The target is 5-hydroxyisourate hydrolase from Alphaproteobacteria.

Target sequence: MSASTTGRITTHVLDTATGRPGAGMAVTLVRLSPGAREPIGRFVTSADGRCDGPLLQGAAMTSGVYELTFDVSGWRGDATGFYDEIPIRFRVSDAAAHHHVPLILSPYGYSTYRGS

Starting binder sequence: GAVRELLEGVGADAEMLRSAALQAVAVTPARGLERGIRGLRRGYEILRSRDERVAAKLRFTEEERREFERLMRKLRRAAEDGLALLREAKRARQ

This is the structural model for those sequences.
Amino acid sequence: MSASTTGRITTHVLDTATGRPGAGMAVTLVRLSPGAREPIGRFVTSADGRCDGPLLQGAAMTSGVYELTFDVSGWRGDATGFYDEIPIRFRVSDAAAHHHVPLILSPYGYSTYRGS
Amino acid sequence: GAVRELLEGVGADAEMLRSAALQAVAVTPARGLERGIRGLRRGYEILRSRDERVAAKLRFTEEERREFERLMRKLRRAAEDGLALLREAKRARQ
């Protein structure tokens, strides 16, 4: 089995209410299988709303179901906002492919998509 | 390499602004559209500034420089198109 050197999972957070990146937001990544949640890592977005590198890459990048969880309430610093956490579950079918999964956050809505 | 990563990042930034503009048009109440316009403009300036700072630390071939400039124009166009959509929405809801 050849390891993927090009596949990776990345994310980016933008707060549309302010136009600023979601800097300092905790993000966790897990891999899901029947009856199990395999922790991959806990990350914090930098000043530009990105993490300082891929959340997963290389040989560790395998096909399967993954879930990113964005700690919105922790990022705001209180529990008064509408969103507490935002989980985004997605499938990696091609482990050699880049999976960019950003969060565009509004006070009462969000969107995500698979980026290029 | 670092140049390829930057180029991919600028493309991703352009996608993000375009998507953010569409979301803002869809979910922003009429009284919030002016804040939405300012927010999108600020988001563009932050992304552009970061991409330019990273680029300043790198050595480009001529082809890489041309691609970077093309992608930066794409980023600017995404912002301009998004602002136009928000301004039209503000006008239409007045």

All structures and changes in binding described here are predicted by a computational model, not measured.

## Mutant 1: position 20

Binder alanine 20, which rests against target Ile104 from the first helix, changes to lysine. In a word, predicted binding is worse, so alanine stays. The model cannot place this mutant reliably. A likely reason is that a long, charged side chain fits poorly against a hydrophobic strand residue.

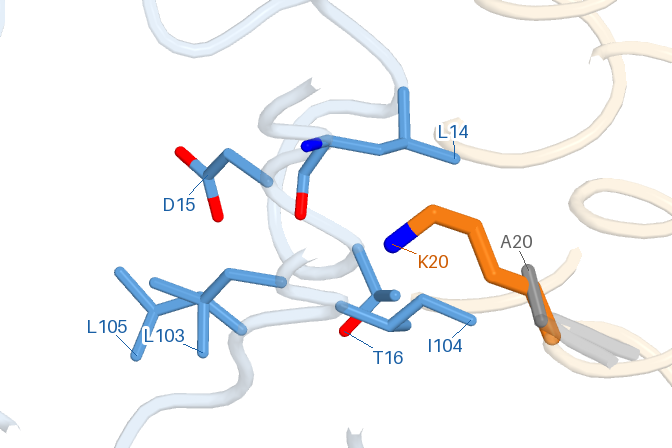
Alanine 20 to lysine is overlaid on the earlier pose, with the old side chain gray, the new one orange and target residues, including Leu14 and Ile104, blue. Each close-up shows one of several predicted models, with close polar atoms joined by dashes; the text goes by what most predictions agree on, which may be fewer bonds.

## Mutant 2: positions 13 and 15

Two binder replacements come together: aspartate 13 to phenylalanine and glutamate 15 to tyrosine. Asp13 forms a salt bridge with target Arg50, while Glu15 touches target Gly115 and hydrogen-bonds to Ser116. Predicted affinity is diminished versus the starting design, and neither is kept. No dependable pose emerges. Trading two carboxylates for aromatic rings probably sacrifices polar contacts, but the effects cannot be separated.

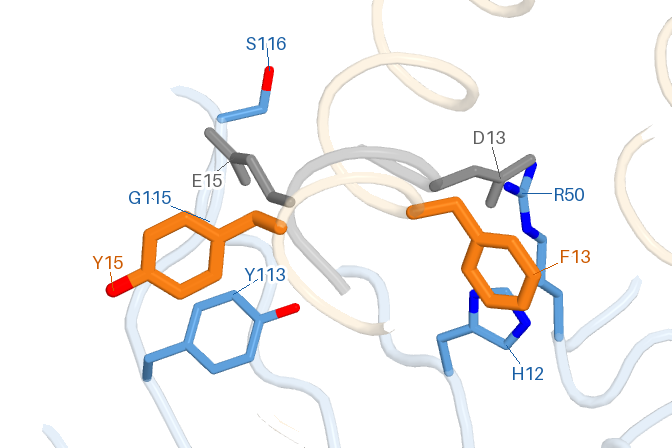
Aspartate 13 to phenylalanine and glutamate 15 to tyrosine appear with target Arg50, Tyr113 and Ser116.

## Mutant 3: position 12

Binder alanine 12, which only grazes target His100, changes to glycine. The binder carrying this replacement is predicted to underperform the starting design, so it is set aside. Its placement on the target is uncertain. With so little contact to lose, the cost may come from glycine's flexibility destabilizing the first helix.

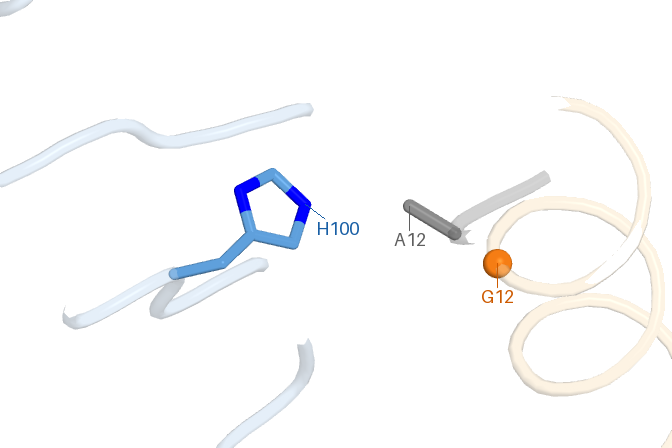
Alanine 12 to glycine is shown beside target His100.

## Mutant 4: position 19

Binder serine 19, on the first helix against target Tyr113, changes to histidine. The change greatly increases predicted affinity, and this becomes the best design so far. His19 keeps the contact with Tyr113 and also reaches target Ile104. Its ring probably fills space between them that serine is too small to occupy.

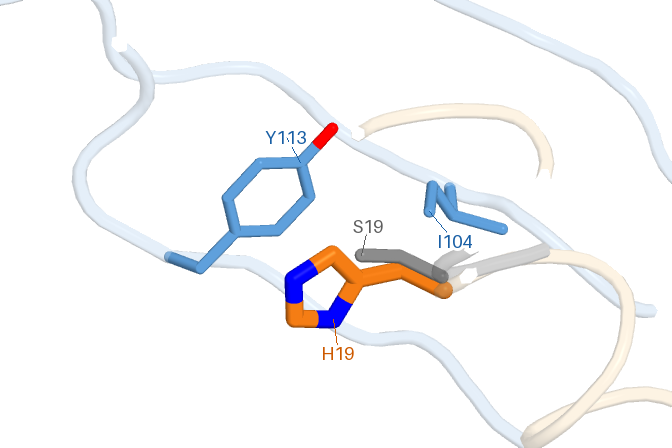
Serine 19 to histidine is shown with target Ile104 and Tyr113.

## Mutant 5: position 35

On the binder's second helix, arginine 35 changes to histidine. The arginine only brushes target Ala17. In short, predicted binding is far worse than for the best design so far, and Arg35 stays. The model finds no convincing pose, and the slight original contact does not explain so large a loss.

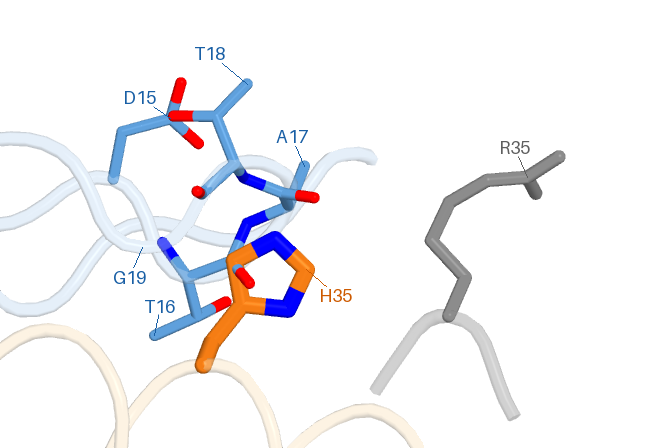
Arginine 35 to histidine is overlaid on the earlier pose near target Thr16, Ala17 and Thr18.

## Mutant 6: positions 20 and 42

This mutant combines alanine 20 to methionine with arginine 42 to histidine. Binder Ala20 touches target Ile104, and binder Arg42 lies against target Arg20 despite their like charges. Computed affinity is sharply diminished versus the best design so far, and both are dropped.

Met20 touches target Leu14 as well as Ile104, but His42 makes no lasting contact. Further along the second helix, binder Ile46 loses target Pro21, and binder Arg50 loses its salt bridge to target Asp48 and its packing against target Arg50. That helix seems to sit less snugly, though either replacement could be responsible.

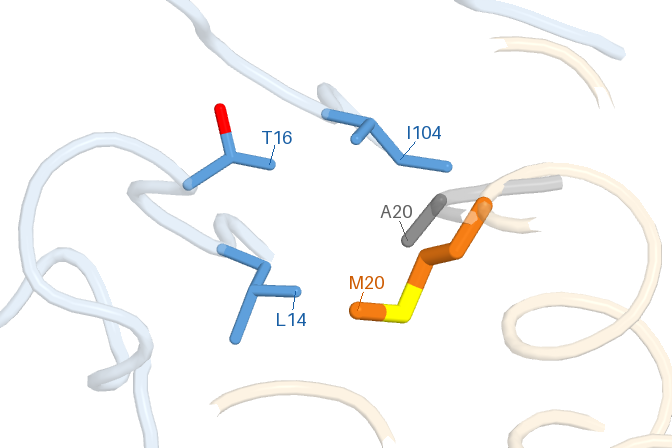
Alanine 20 to methionine is shown with target Leu14, Thr16 and Ile104.

## Mutant 7: position 16

Binder methionine 16, nestled against the target strand residues His12, Leu14 and Ile104, changes to tyrosine. This binder is predicted to fall far short of the best design so far, so Met16 stays. Tyr16 keeps those neighbors and adds hydrogen bonds to the backbone of target Val13 and Leu14 and, through its own backbone, to target Tyr113. These contacts do not explain the loss, though a rigid, polar-tipped ring may fit less comfortably than flexible methionine.

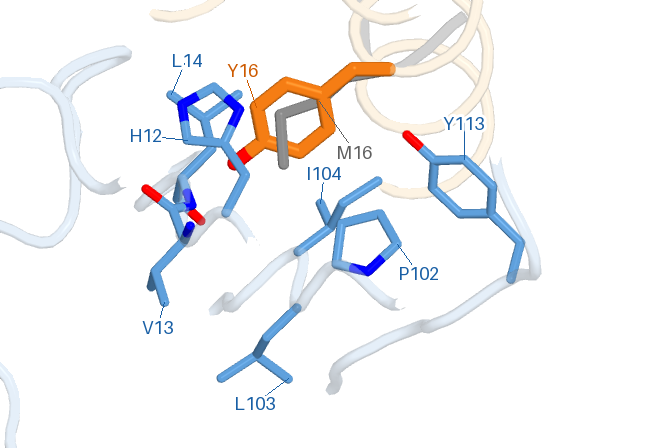
Methionine 16 to tyrosine appears among target His12, Val13, Leu14, Ile104 and Tyr113.

## Mutant 8: position 16

The replacement is methionine 16 to alanine, shortening the binder side chain that meets target His12, Leu14 and Ile104. It greatly decreases predicted affinity relative to the best design so far and is not kept. No reliable pose results. Alanine probably leaves the patch unfilled, which together with the tyrosine result suggests a need for both bulk and a suitable shape.

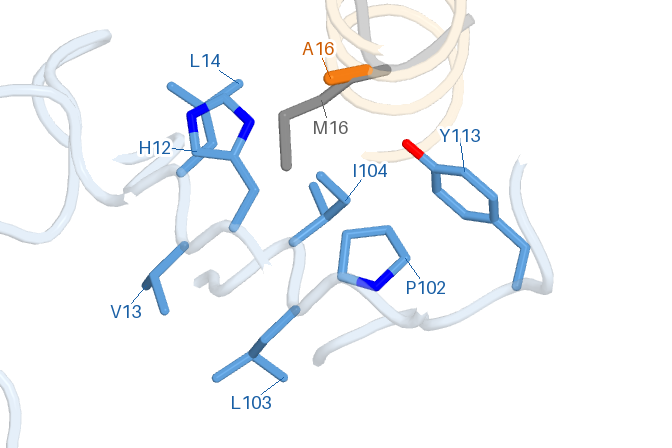
Methionine 16 to alanine is shown with target His12, Leu14 and Ile104.

## Mutant 9: position 13

Binder aspartate 13, the salt-bridge partner of target Arg50, changes to glutamine. Summed up, the prediction is far worse than for the best design so far, and Asp13 stays. Gln13 still touches target Arg50, but without a salt bridge. That arginine gains a hydrogen bond to the backbone of binder Gly9 and loses contact with binder Arg50. The negative charge appears to matter more than contact alone.

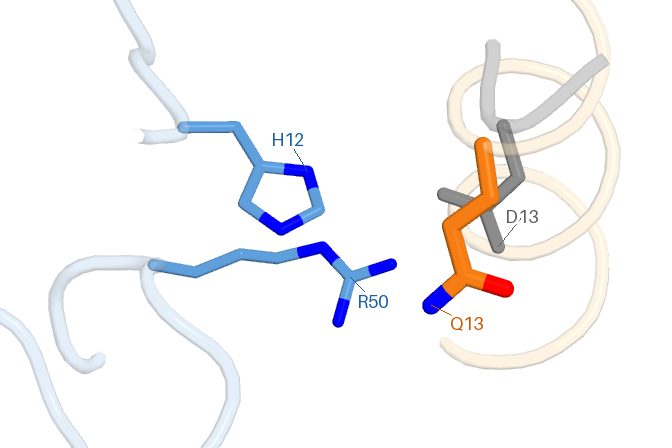
Aspartate 13 to glutamine is shown with target His12 and Arg50.

## Mutant 10: position 12

Binder alanine 12, now in glancing contact with target His100 and Ser116, changes to glutamate. Predicted affinity improves over the best design so far, and Glu12 is carried forward with His19. It lies against His100 and forms a salt bridge with target Arg50. As in the previous mutant, that arginine bonds to the backbone of binder Gly9 and parts from binder Arg50. Since both mutants share this rearrangement, the added charge and reach are the likelier source of the gain.

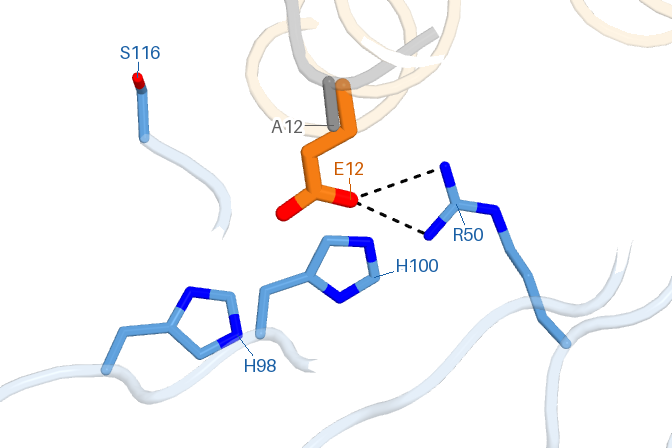
Alanine 12 to glutamate appears with target Arg50, His98, His100 and Ser116.

## Mutant 11: position 23

Binder glutamine 23 changes to glycine. From the first helix, the glutamine hydrogen-bonds to target Ser106, Ser111 and the backbone of Ile104 and Ser111, and leans on Ile104 and Tyr110. The glycine binder is expected to underperform the best design so far, so Gln23 stays. Gly23 has no persistent contact, and a new one between binder Glu15 and target Ser116 apparently cannot make up for the lost hydrogen bonds.

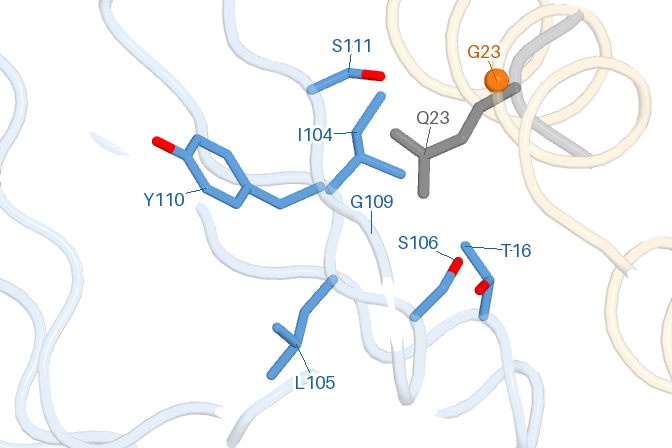
Glutamine 23 to glycine is shown with target Ile104, Ser106, Tyr110 and Ser111.

## Mutant 12: position 15

Binder glutamate 15 changes to tryptophan. The glutamate touches target Tyr113 and Gly115 and hydrogen-bonds to the side chain and backbone of Ser116. The change greatly lowers modelled affinity against the best design so far and is discarded. The mutant cannot be positioned with confidence. A bulky indole probably cannot reproduce the carboxylate's hydrogen bonds to the end of the target chain.

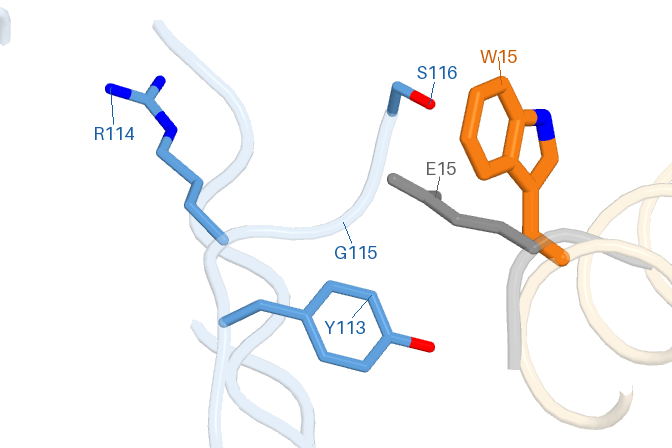
Glutamate 15 to tryptophan appears beside target Tyr113, Arg114, Gly115 and Ser116.

## Mutant 13: position 24

Binder alanine 24, a first-helix residue with no consistent target contact, changes to isoleucine. In a word, predicted binding is better, and Ile24 joins the best design so far. It reaches Thr16 on a target loop, probably adding a little buried nonpolar surface at the edge of the interface.

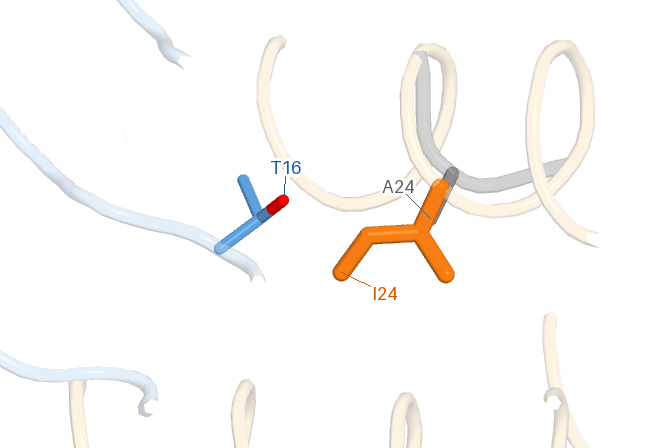
Alanine 24 to isoleucine is shown with target Thr16.

## Mutant 14: position 19

Binder histidine 19, which contacts target Ile104 and Tyr113, changes to phenylalanine. Predicted affinity is greatly diminished versus the best design so far, and His19 stays. There is no trustworthy pose to inspect. Since histidine outranks both serine and phenylalanine, the site may need a compact ring with some polarity.

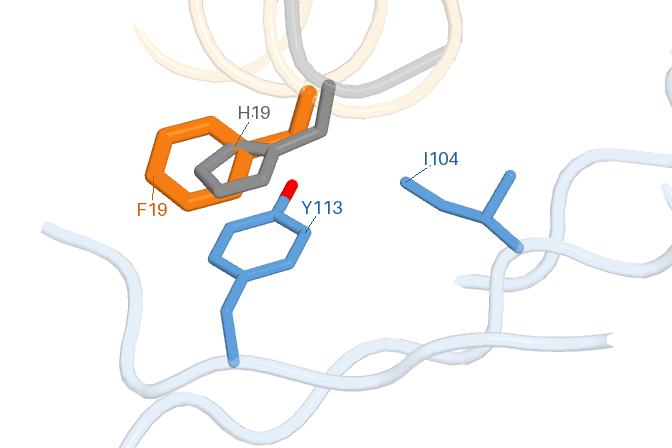
Histidine 19 to phenylalanine is shown with target Ile104 and Tyr113.

## Mutant 15: position 12

Binder glutamate 12, which pairs with target Arg50 and touches His100, changes to leucine. This binder is predicted to trail the best design so far by a wide margin, so Glu12 stays. Its binding mode is unresolved. Leucine offers comparable bulk without charge, which suggests that size alone does not satisfy this polar site.

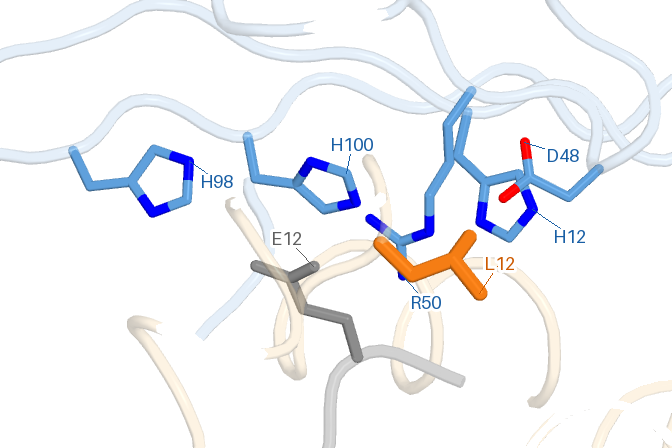
Glutamate 12 to leucine is overlaid on the earlier pose near target Arg50, His98 and His100.

## Mutant 16: positions 8 and 43

The replacements are glutamate 8 to tyrosine and glycine 43 to serine. Binder Glu8 forms a salt bridge with target Arg8, and binder Gly43 shares a backbone hydrogen bond with target Gly19. Together the changes increase predicted affinity, and both enter the best design so far.

Tyr8 only skims target Arg8, whose salt bridge passes to binder Glu5. Ser43 keeps the backbone bond, adds a side-chain bond to the Gly19 backbone and touches target Leu14. Binder Arg42 also settles against Gly19, while binder Gly9 loses its bond to target Arg50. A closer fit to the target loop is a plausible reason for the gain, but neither replacement is tested alone.

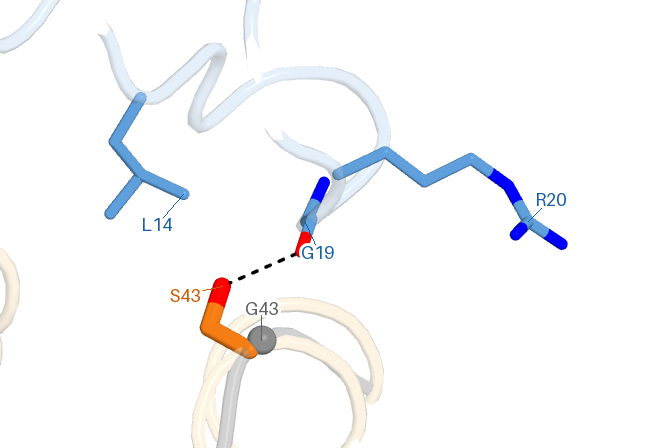
Glycine 43 to serine is shown with target Leu14, Gly19 and Arg20.

## Mutant 17: positions 35 and 50

This mutant pairs arginine 35 to valine with arginine 50 to proline. Binder Arg35 lightly touches target Ala17, while binder Arg50 forms a salt bridge with target Asp48 close to the target's own Arg50. Put briefly, predicted binding is far worse than for the best design so far, and neither is kept. The model settles on no clear pose. Proline may disrupt the second helix, but the earlier result at position 35 makes the loss of that arginine a suspect too.

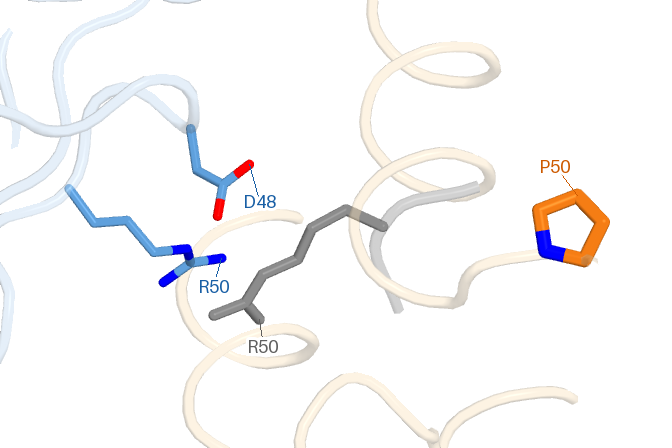
Arginine 50 to proline is overlaid on the earlier pose beside target Asp48 and Arg50.

## Mutant 18: position 50

Binder arginine 50, paired with target Asp48 and near target Arg50, changes to leucine. Predicted affinity is roughly retained from the best design so far, and the replacement is not carried forward. Leu50 still touches Asp48, and the backbone of binder Gly9 regains its bond to target Arg50. Losing the salt bridge may be offset by relieving the repulsion between the arginines.

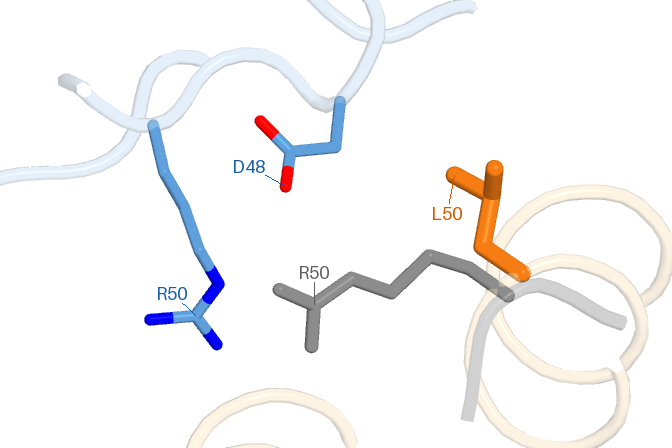
Arginine 50 to leucine is shown with target Asp48 and Arg50.

## The resulting design

The best design overall is mutant 16, which is predicted to bind far better than the start and has a confidently modelled interface. It carries glutamate 8 to tyrosine, alanine 12 to glutamate, serine 19 to histidine, alanine 24 to isoleucine and glycine 43 to serine.

Final binder sequence: GAVRELLYGVGEDAEMLRHAALQIVAVTPARGLERGIRGLRRSYEILRSRDERVAAKLRFTEEERREFERLMRKLRRAAEDGLALLREAKRARQ

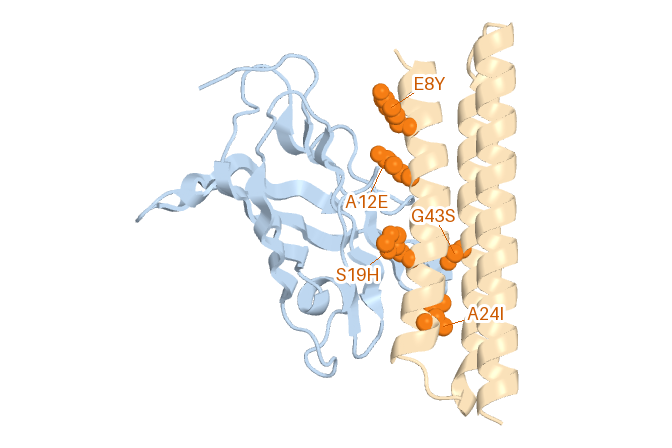
The whole final complex shows the target in pale blue and the binder in pale orange, with side chains that differ from the start as orange spheres.

## What this target wants

The predictions favor a first helix fitted closely to target His12, Leu14, Ile104 and Tyr113. On the binder, that means flexible, hydrophobic methionine at 16, histidine's compact polar ring at 19 and a small residue at 20. Glutamine at 23 supplies hydrogen bonds to the target strands, and isoleucine at 24 extends the contact to target Thr16.

Around this core, they favor acidic side chains at binder positions 12, 13 and 15. Asp13 pairs with target Arg50, and Glu15 bonds to target Ser116. Glu12 rests on target His100, although its salt bridge is not seen in the final model.

On the second helix, binder Arg42, Ser43 and Ile46 follow the target from Thr18 to Pro21, with the evidence for serine coming only alongside Tyr8. Binder position 50 accepts leucine about as well as arginine, whereas Arg35 seems worth keeping despite its slight contact.

The predictions disfavor lysine at binder position 20, alanine or tyrosine at 16, phenylalanine at 19, glycine at 12 or 23, and uncharged substitutes for the acids at 12, 13 and 15. Proline in the second helix is probably also best avoided.